# Fitting a helical minibinder to a rhodanese-like domain

An isoleucine on a strand offers a greasy foothold in a site made mostly of loops, with threonines, prolines and a few acidic side chains around it. The site belongs to our target, a rhodanese-like domain-containing protein from the Bacteroidota/Chlorobiota group. Nothing here is measured: every structure and outcome is a computer prediction.

Target sequence: MPTTLTTISTDDLKDALEGEHPPVLINTLPREAHEAKHIPGSINVPTDDIEEVERLVPNKDAPIVVYCANADCDASPTAARTLEELGYTNVIDFEDGYAGWRQAGYPLTGEEA

Starting binder, 63 residues: SLEDLKREIMELIERAMIAARDDPDASFHASVLRKQFYRNYDKLSEEALRSIKMKLERIIRKQ

Computed backbone of the complex, before any changes:
């Protein structure tokens, strides 16, 4: 049954990451893009390899936020739907991506950040 | 009606926030759904509203 993805704003994501129980934050871009720049604290699981999350995050109820480059990027919504199909119940798509994060004034990290 | 569905979701949000208050993962999920619903109150399709409803109901059932 298709569902509308749960989404989160940039400021709410920042607050969640600074809180006591931050979500798992996943950059769904290829490894090279992640190494160049990413939101601090994120792990890299490219969309094509998203099944690896089952090994990394065995708790299917854990909050997971996925993101990619910007609002036009399809990598993270695709990953989010695959995670839902795999049984994850608390998947959130950060639609604005690292571009929205930077536009809000929040730092990126990595070799080219 | 669509307005009846929205009122039902408002009630479910209250119930989910209360039910989940001692479970940080569930509380986070309910909070994100609440923000998605209210920030987009006039823009959500019936399909989107029913998706939010289903997710809130799941939160409540798991508590």
């Amino acid at each position: 049954m298709p569902t509308t993805l749960t989404t989160i704003s940039t400021d709410d994501l920042k607050d969640a990451l600074e809180g006591e129980h931050p979500p798992v934050l996943i950059n769904t871009l290829p490894r090279e893009a992640h190494e160049a720049k990413h939101i601090p604290g994120s792990i890299n699981v490219p969309t094509d390899d998203i099944e690896e999350v089952e090994r990394l995050v065995p708790n299917k109820d854990a909050p997971i936020v996925v993101y990619c480059a910007n609002a036009d990027c399809d990598a993270s919504p695709t990953a989010a739907r695959t995670l839902e199909e795999l049984g994850y119940t608390n998947v959130i798509d950060f639609e604005d991506g690292y571009a929205g994060w930077r536009q809000a004034g929040y730092p990126l990290t990595g070799e080219e950040a | 009606s669509l307005e009846d569905l929205k009122r039902e979701i408002m009630e479910l949000i209250e119930r989910a926030m209360i039910a989940a208050r001692d479970d940080p993962d569930a509380s986070f999920h309910a909070s994100v759904l609440r923000k998605q619903f209210y920030r987009n109150y006039d823009k959500l399709s019936e399909e989107a509203l029913r998706s939010i409803k289903m997710k809130l109901e799941r939160i409540i059932r798991k508590q």

The binder meets the target with its second and third helices. On helix 2, F28 sits among target A16, P23, P63 and I92, while K35 and R39 pair with target D12. Helix 3 runs past target T4, T6 and T89. Each round makes replacements in the reference, the best design so far, and is judged against it.

Round 1. I18R/D25N/K35R/R50E is predicted to bind much more tightly. On helix 2, N25 keeps the backbone hydrogen bond to target N90 and adds packing against target D61, where losing a negative charge may ease repulsion. R35 preserves the salt bridge to target D12, and positions 18 and 50 make no steady contact. The credit cannot be divided, and all four replacements enter the reference.

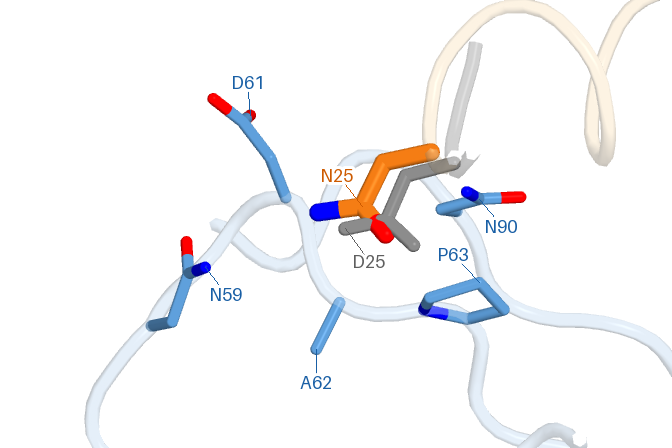
D25N near target D61, P63 and N90, with the old side chain gray, the new one orange and target residues blue. Here and below, any dashes link polar atoms that lie close in one sampled model; the text goes by what most predictions agree on, which may be fewer bonds.

Round 2. L33F/R39L/A48L/S51N is a far poorer predicted binder. The model cannot place it reliably, so only the old contacts offer clues. Leucine cannot reproduce R39's salt bridge to target D12, and the other replacements alter side chains that lie against target T6 and T4.

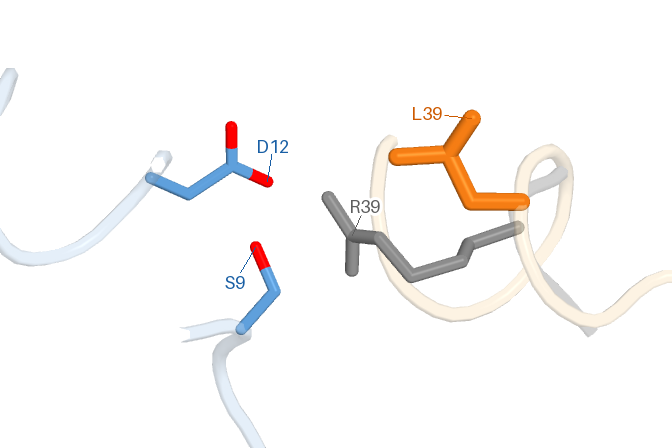
R39L beside target S9 and D12, with the variant laid onto the reference's pose.

Round 3. R18I/H29F/A48E is expected to enhance affinity. Midway along helix 2, H29 touched only target N90, whereas F29 also reaches T6 and I92, a plausible benefit of a larger, nonpolar ring. E48 rests on target T4 as alanine did, and the restored I18 stays off the interface. All three are carried forward, their separate effects unknown.

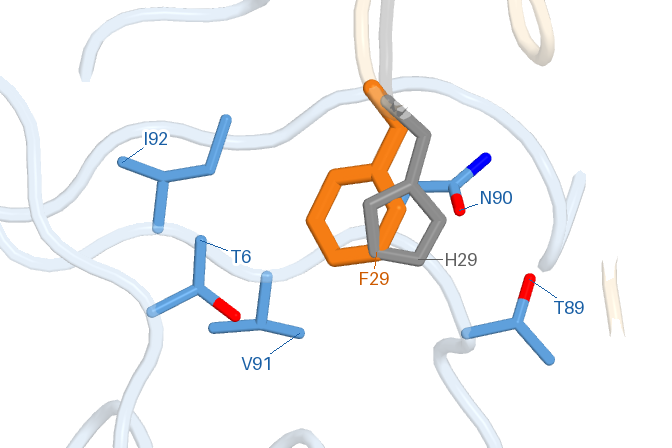
H29F among target T6, N90 and I92.

Round 4. With N25T/L33S/R39T/E47V, predicted binding is much weaker. No trustworthy arrangement of the complex emerges. Serine offers target T6 less surface than L33 did, and threonine lacks R39's charge and reach toward target D12. Either could matter, as could the changes beside target P63 and T4.

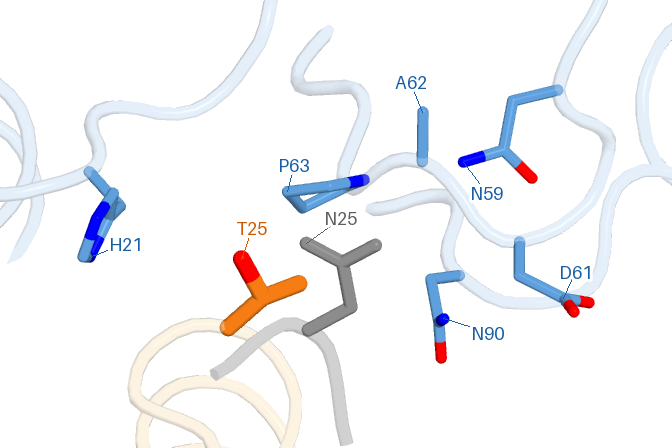
N25T near target D61, P63 and N90.

Round 5. F29L alone is expected to make little difference. Leucine only grazes target T6, T89 and N90 and leaves I92, but binder N25 gains hydrogen bonds and V32 picks up target T6. These adjustments may compensate, and an aromatic ring appears optional here. The reference keeps F29.

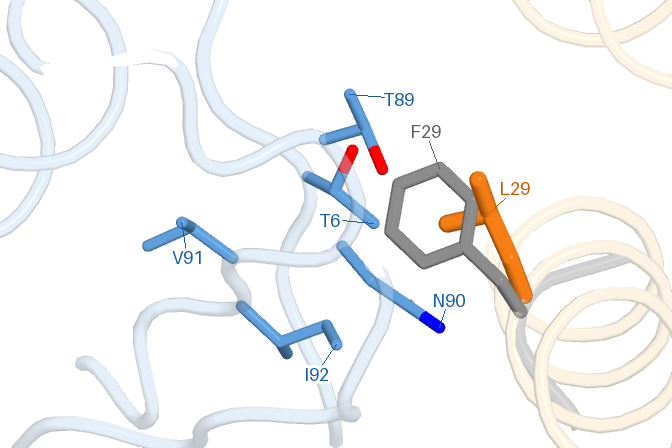
F29L facing target T6, T89, N90 and I92.

Round 6. F29Q/E48V/S51L is expected to hurt considerably. Q29 hydrogen-bonds to the backbone of target T89 but gives up T6 and I92. On helix 3, V48 slips off target T4, and L51 trades a hydrogen bond to that residue's backbone for packing on T4 and L5. Polarity at 29 or the missing hydroxyl at 51 could be responsible.

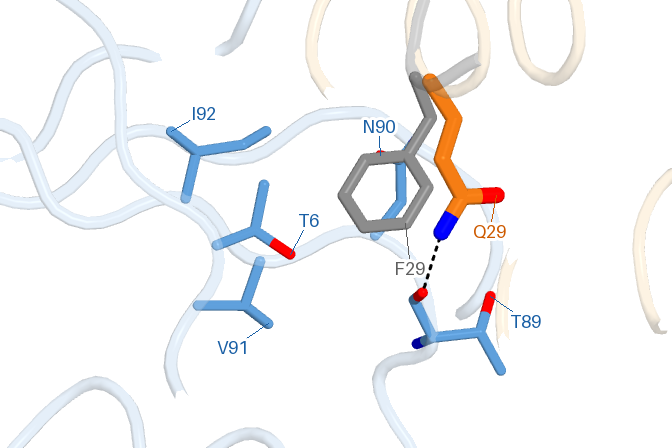
F29Q beside target T89, N90 and I92.

Round 7. Q36M is a better predicted binder. This helix 2 position loses its hydrogen bond to the backbone of target L5 but still packs on T6. One turn along, binder R39 gains a hydrogen bond to the backbone of target T7 and packs on S9. A flexible, nonpolar chain may suit the threonine's methyl group and let the arginine settle. M36 joins the reference.

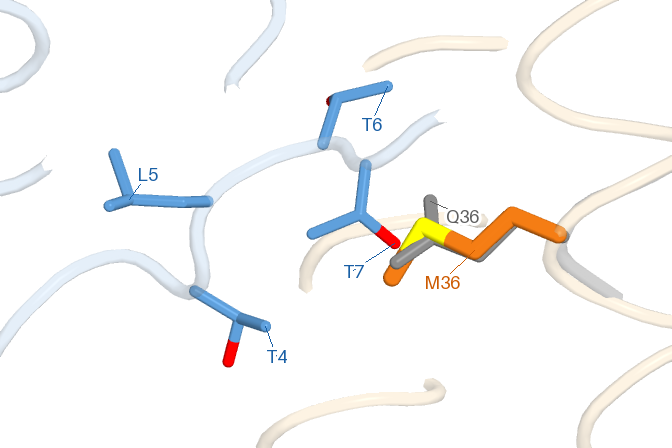
Q36M alongside target L5, T6 and T7.

Round 8. F29W is expected to reduce affinity sharply. Tryptophan retains phenylalanine's partners, adds target V91 and hydrogen-bonds to target N90. Meanwhile, binder V32 loses target I8, and R58 loses its hydrogen bond to target T89. The bulky ring may gain its own contacts by nudging both helices out of place.

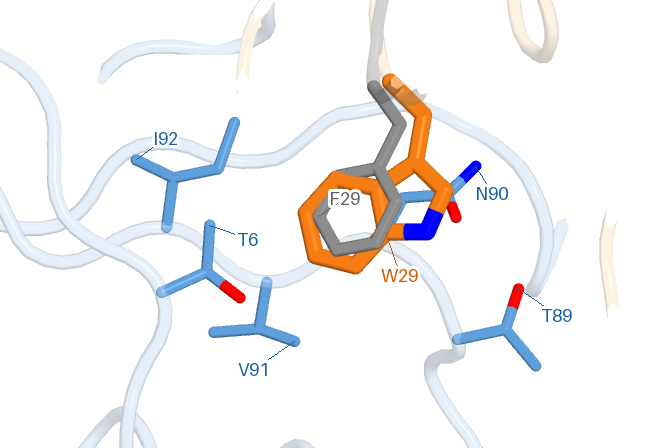
F29W against target T6, N90, V91 and I92.

Round 9. M36T is predicted to bind far more weakly. The short, branched side chain leaves target T6 and only brushes T7. Binder V32 and L33 lose packing too, and R39 loses its backbone hydrogen bond. Since glutamine and methionine both reach target T6, length seems important at 36.

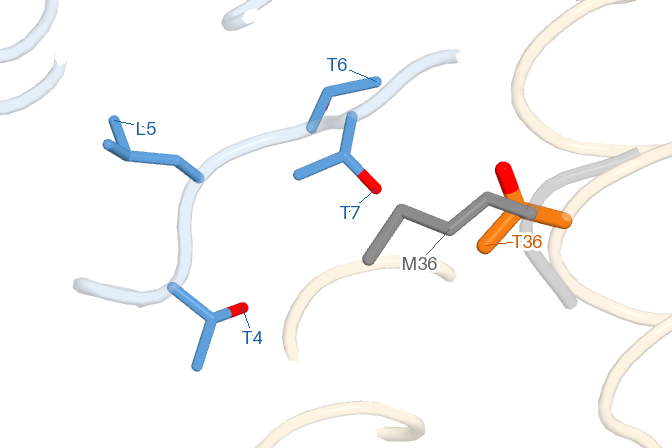
M36T next to target T6 and T7.

Round 10. K55H leaves predicted affinity about where it was. From helix 3, lysine hydrogen-bonds to target T6 and the backbone of T4, while histidine just skims T6 and T89. Binder R39 and S51 also lose backbone hydrogen bonds. The contacts do not explain why this costs so little. K55 stays.

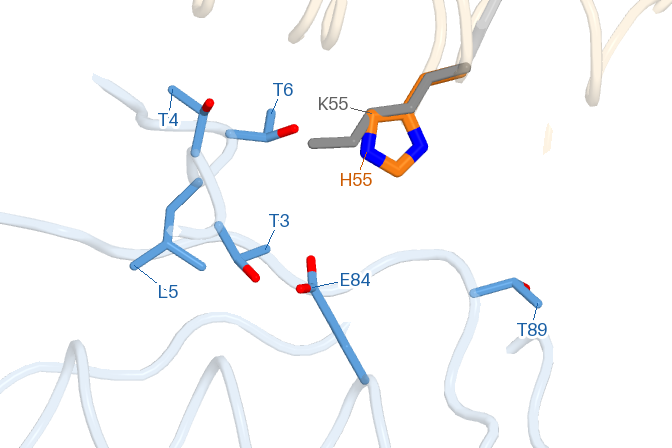
K55H near target T4, T6 and T89.

Round 11. A large drop in affinity is predicted for F29W/R39M/E47H/S51M. The binder's placement is uncertain. The tryptophan was already costly alone, and the methionines can supply neither R39's salt bridge to target D12 nor S51's hydroxyl toward target T4. E47 had little contact to lose.

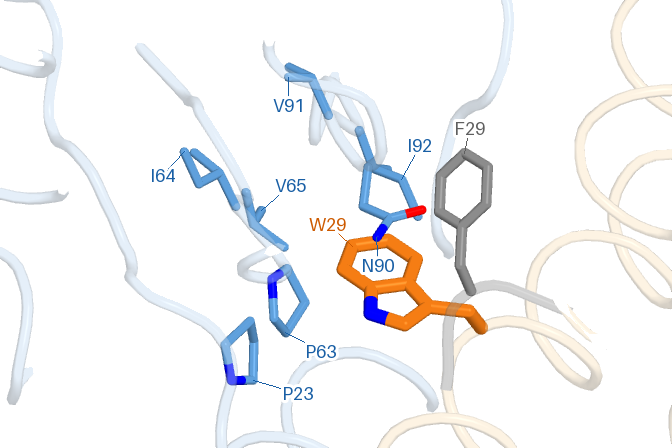
F29W with target P63, N90, V91 and I92.

Round 12. N25E is expected neither to help nor to hurt. Near the start of helix 2, glutamate swaps a hydrogen bond to the backbone of target D61 for one to N59, and still packs on P63. A negative charge is thus tolerated, perhaps because the longer chain finds another partner. The reference retains N25.

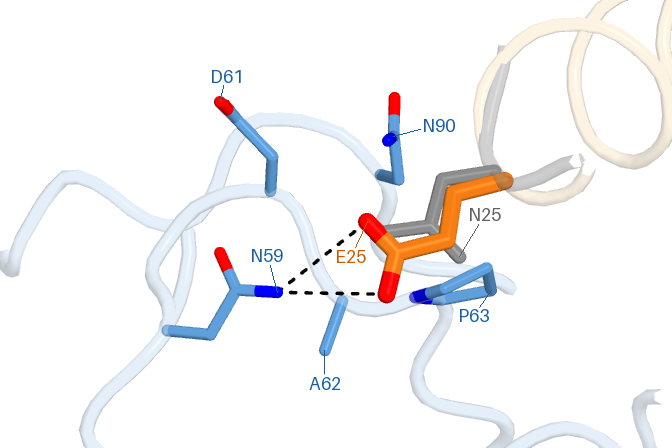
N25E among target N59, D61 and P63.

Round 13. P24K/F29R/M36T/R39W makes a much poorer predicted binder. Its docking is too uncertain to read contacts from. M36T could account for much of the loss, but the variant also puts a charge where F29 covered target I92 and removes one from beside target D12.

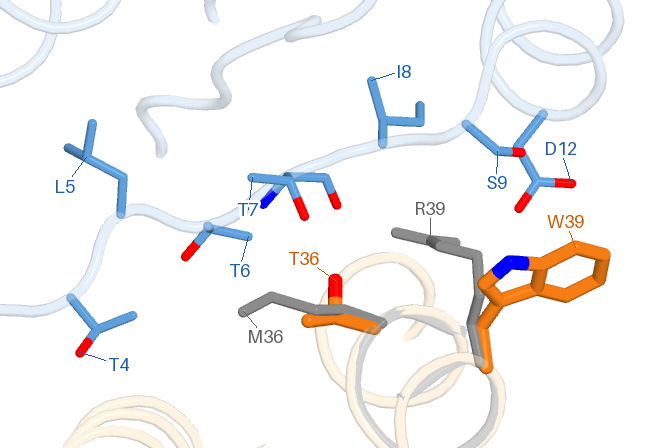
R39W and M36T near target T6, T7, S9 and D12, with the variant laid onto the reference's pose.

Round 14. N25S/F28W/R39M/R58M is expected to weaken binding greatly. W28 keeps phenylalanine's hydrophobic partners and reaches target I8, which binder V32 loses. S25 no longer bonds to target D61, M39 has no steady partner, and M58 gives up the hydrogen bond to target T89. Shedding so many polar links may outweigh the extra packing.

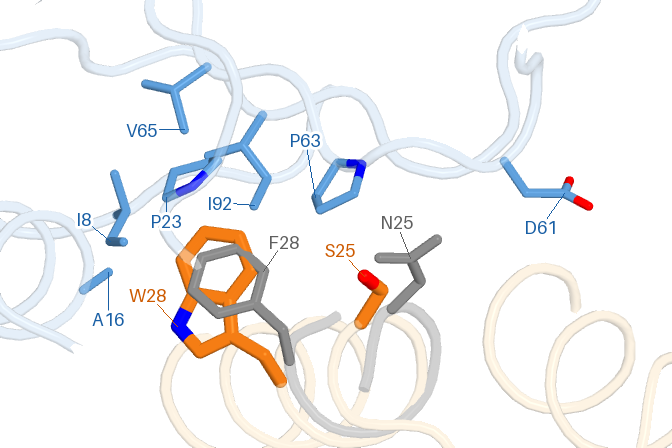
F28W and N25S by target I8, A16, P23, D61, P63 and I92.

Round 15. For P24F, predicted binding is essentially unchanged. At the start of helix 2, proline and phenylalanine both lean on target H21. The larger ring finds no further partner, which suggests a permissive edge of the interface. P24 remains.

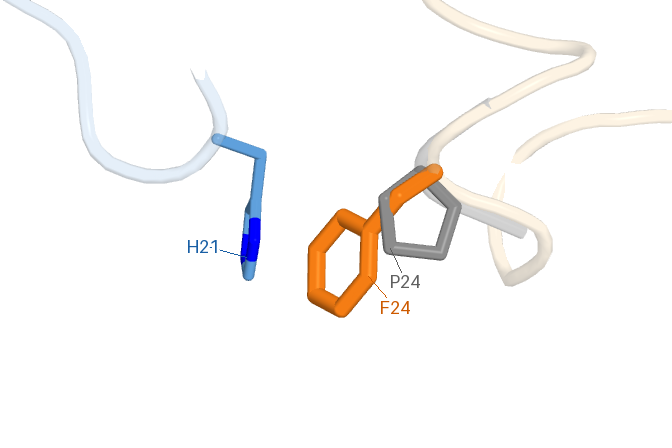
P24F beside target H21.

Round 16. N25S/M36S/R39N/M54R is predicted to bind much more weakly. S36 and N39 make no steady contact, abandoning the target's stretch from T6 to D12, probably because they are too short. S25 holds only target P63, and R54 on helix 3 adds just a glancing touch on target M1.

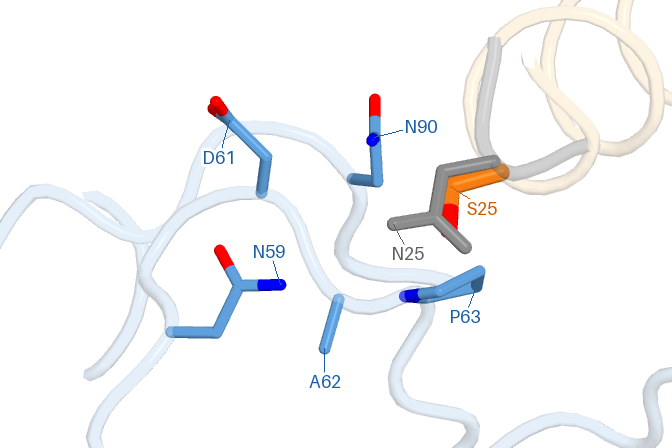
N25S near target D61 and P63.

Round 17. N25Q/M36T/R58K is expected to hurt a great deal. The model settles on no convincing complex. Glutamine and lysine are conservative replacements facing target D61 and T89, so the likeliest cause is T36, which lost its hold on target T6 when tried alone.

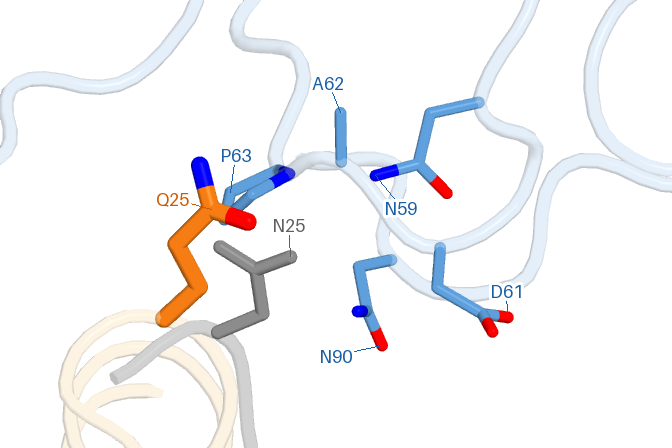
N25Q near target N59, D61 and P63.

Round 18. P24K/N25D/F28W/E47N is a poorer predicted binder. K24 still meets target H21, N47 remains marginal, and W28 again adds target I8. D25 loses both its packing and its hydrogen bond with target D61. Aspartate cannot donate that bond and may be repelled, though crowding by tryptophan is also possible. The reference stands.

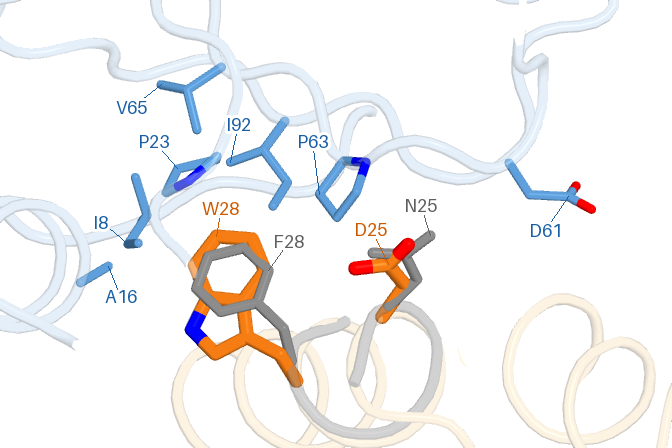
F28W and N25D by target I8, A16, P23, D61, P63 and I92.

The best design overall comes from round 7. It carries D25N/H29F/K35R/Q36M/A48E/R50E, has a confidently modelled interface and is predicted to bind far more tightly than the starting binder.

Final binder: SLEDLKREIMELIERAMIAARDDPNASFFASVLRRMFYRNYDKLSEEELESIKMKLERIIRKQ

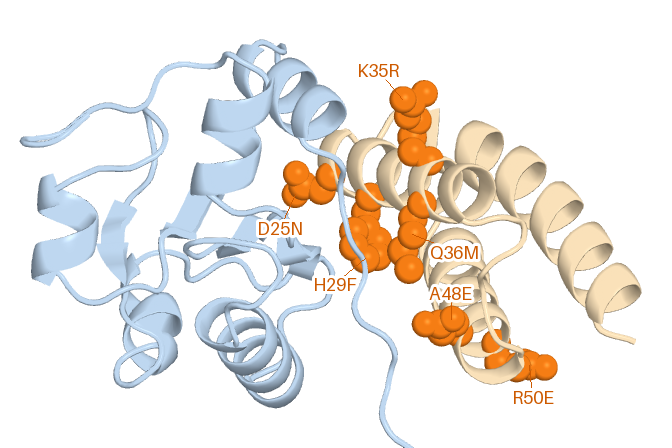
The final complex, with the target pale blue, the binder pale orange and side chains that differ from the start as orange spheres.

The predictions favor a hydrophobic face on helix 2. Binder F28 covers target A16, P23, P63 and I92, with V32 on I8 and I92 and L33 on T6. Position 29 suits phenylalanine or leucine, and position 36 a long, nonpolar methionine. Tryptophan at 29 and threonine at 36 are each strongly disfavored, and neither variant with tryptophan at 28 helps.

Around that core, the predictions favor arginines at 35 and 39 facing target D12. Every variant lacking R39 fares much worse, although each carries other replacements too. Position 25 accepts asparagine or glutamate as a hydrogen-bonding partner for the target's loop at N59 and D61, while 24 and 55 each tolerate a quite different side chain. On helix 3, S51 and R58 bond to the backbone of target T4 and T89, and K62 pairs with target D61. None of these three is tested alone, so keeping them polar is the cautious choice.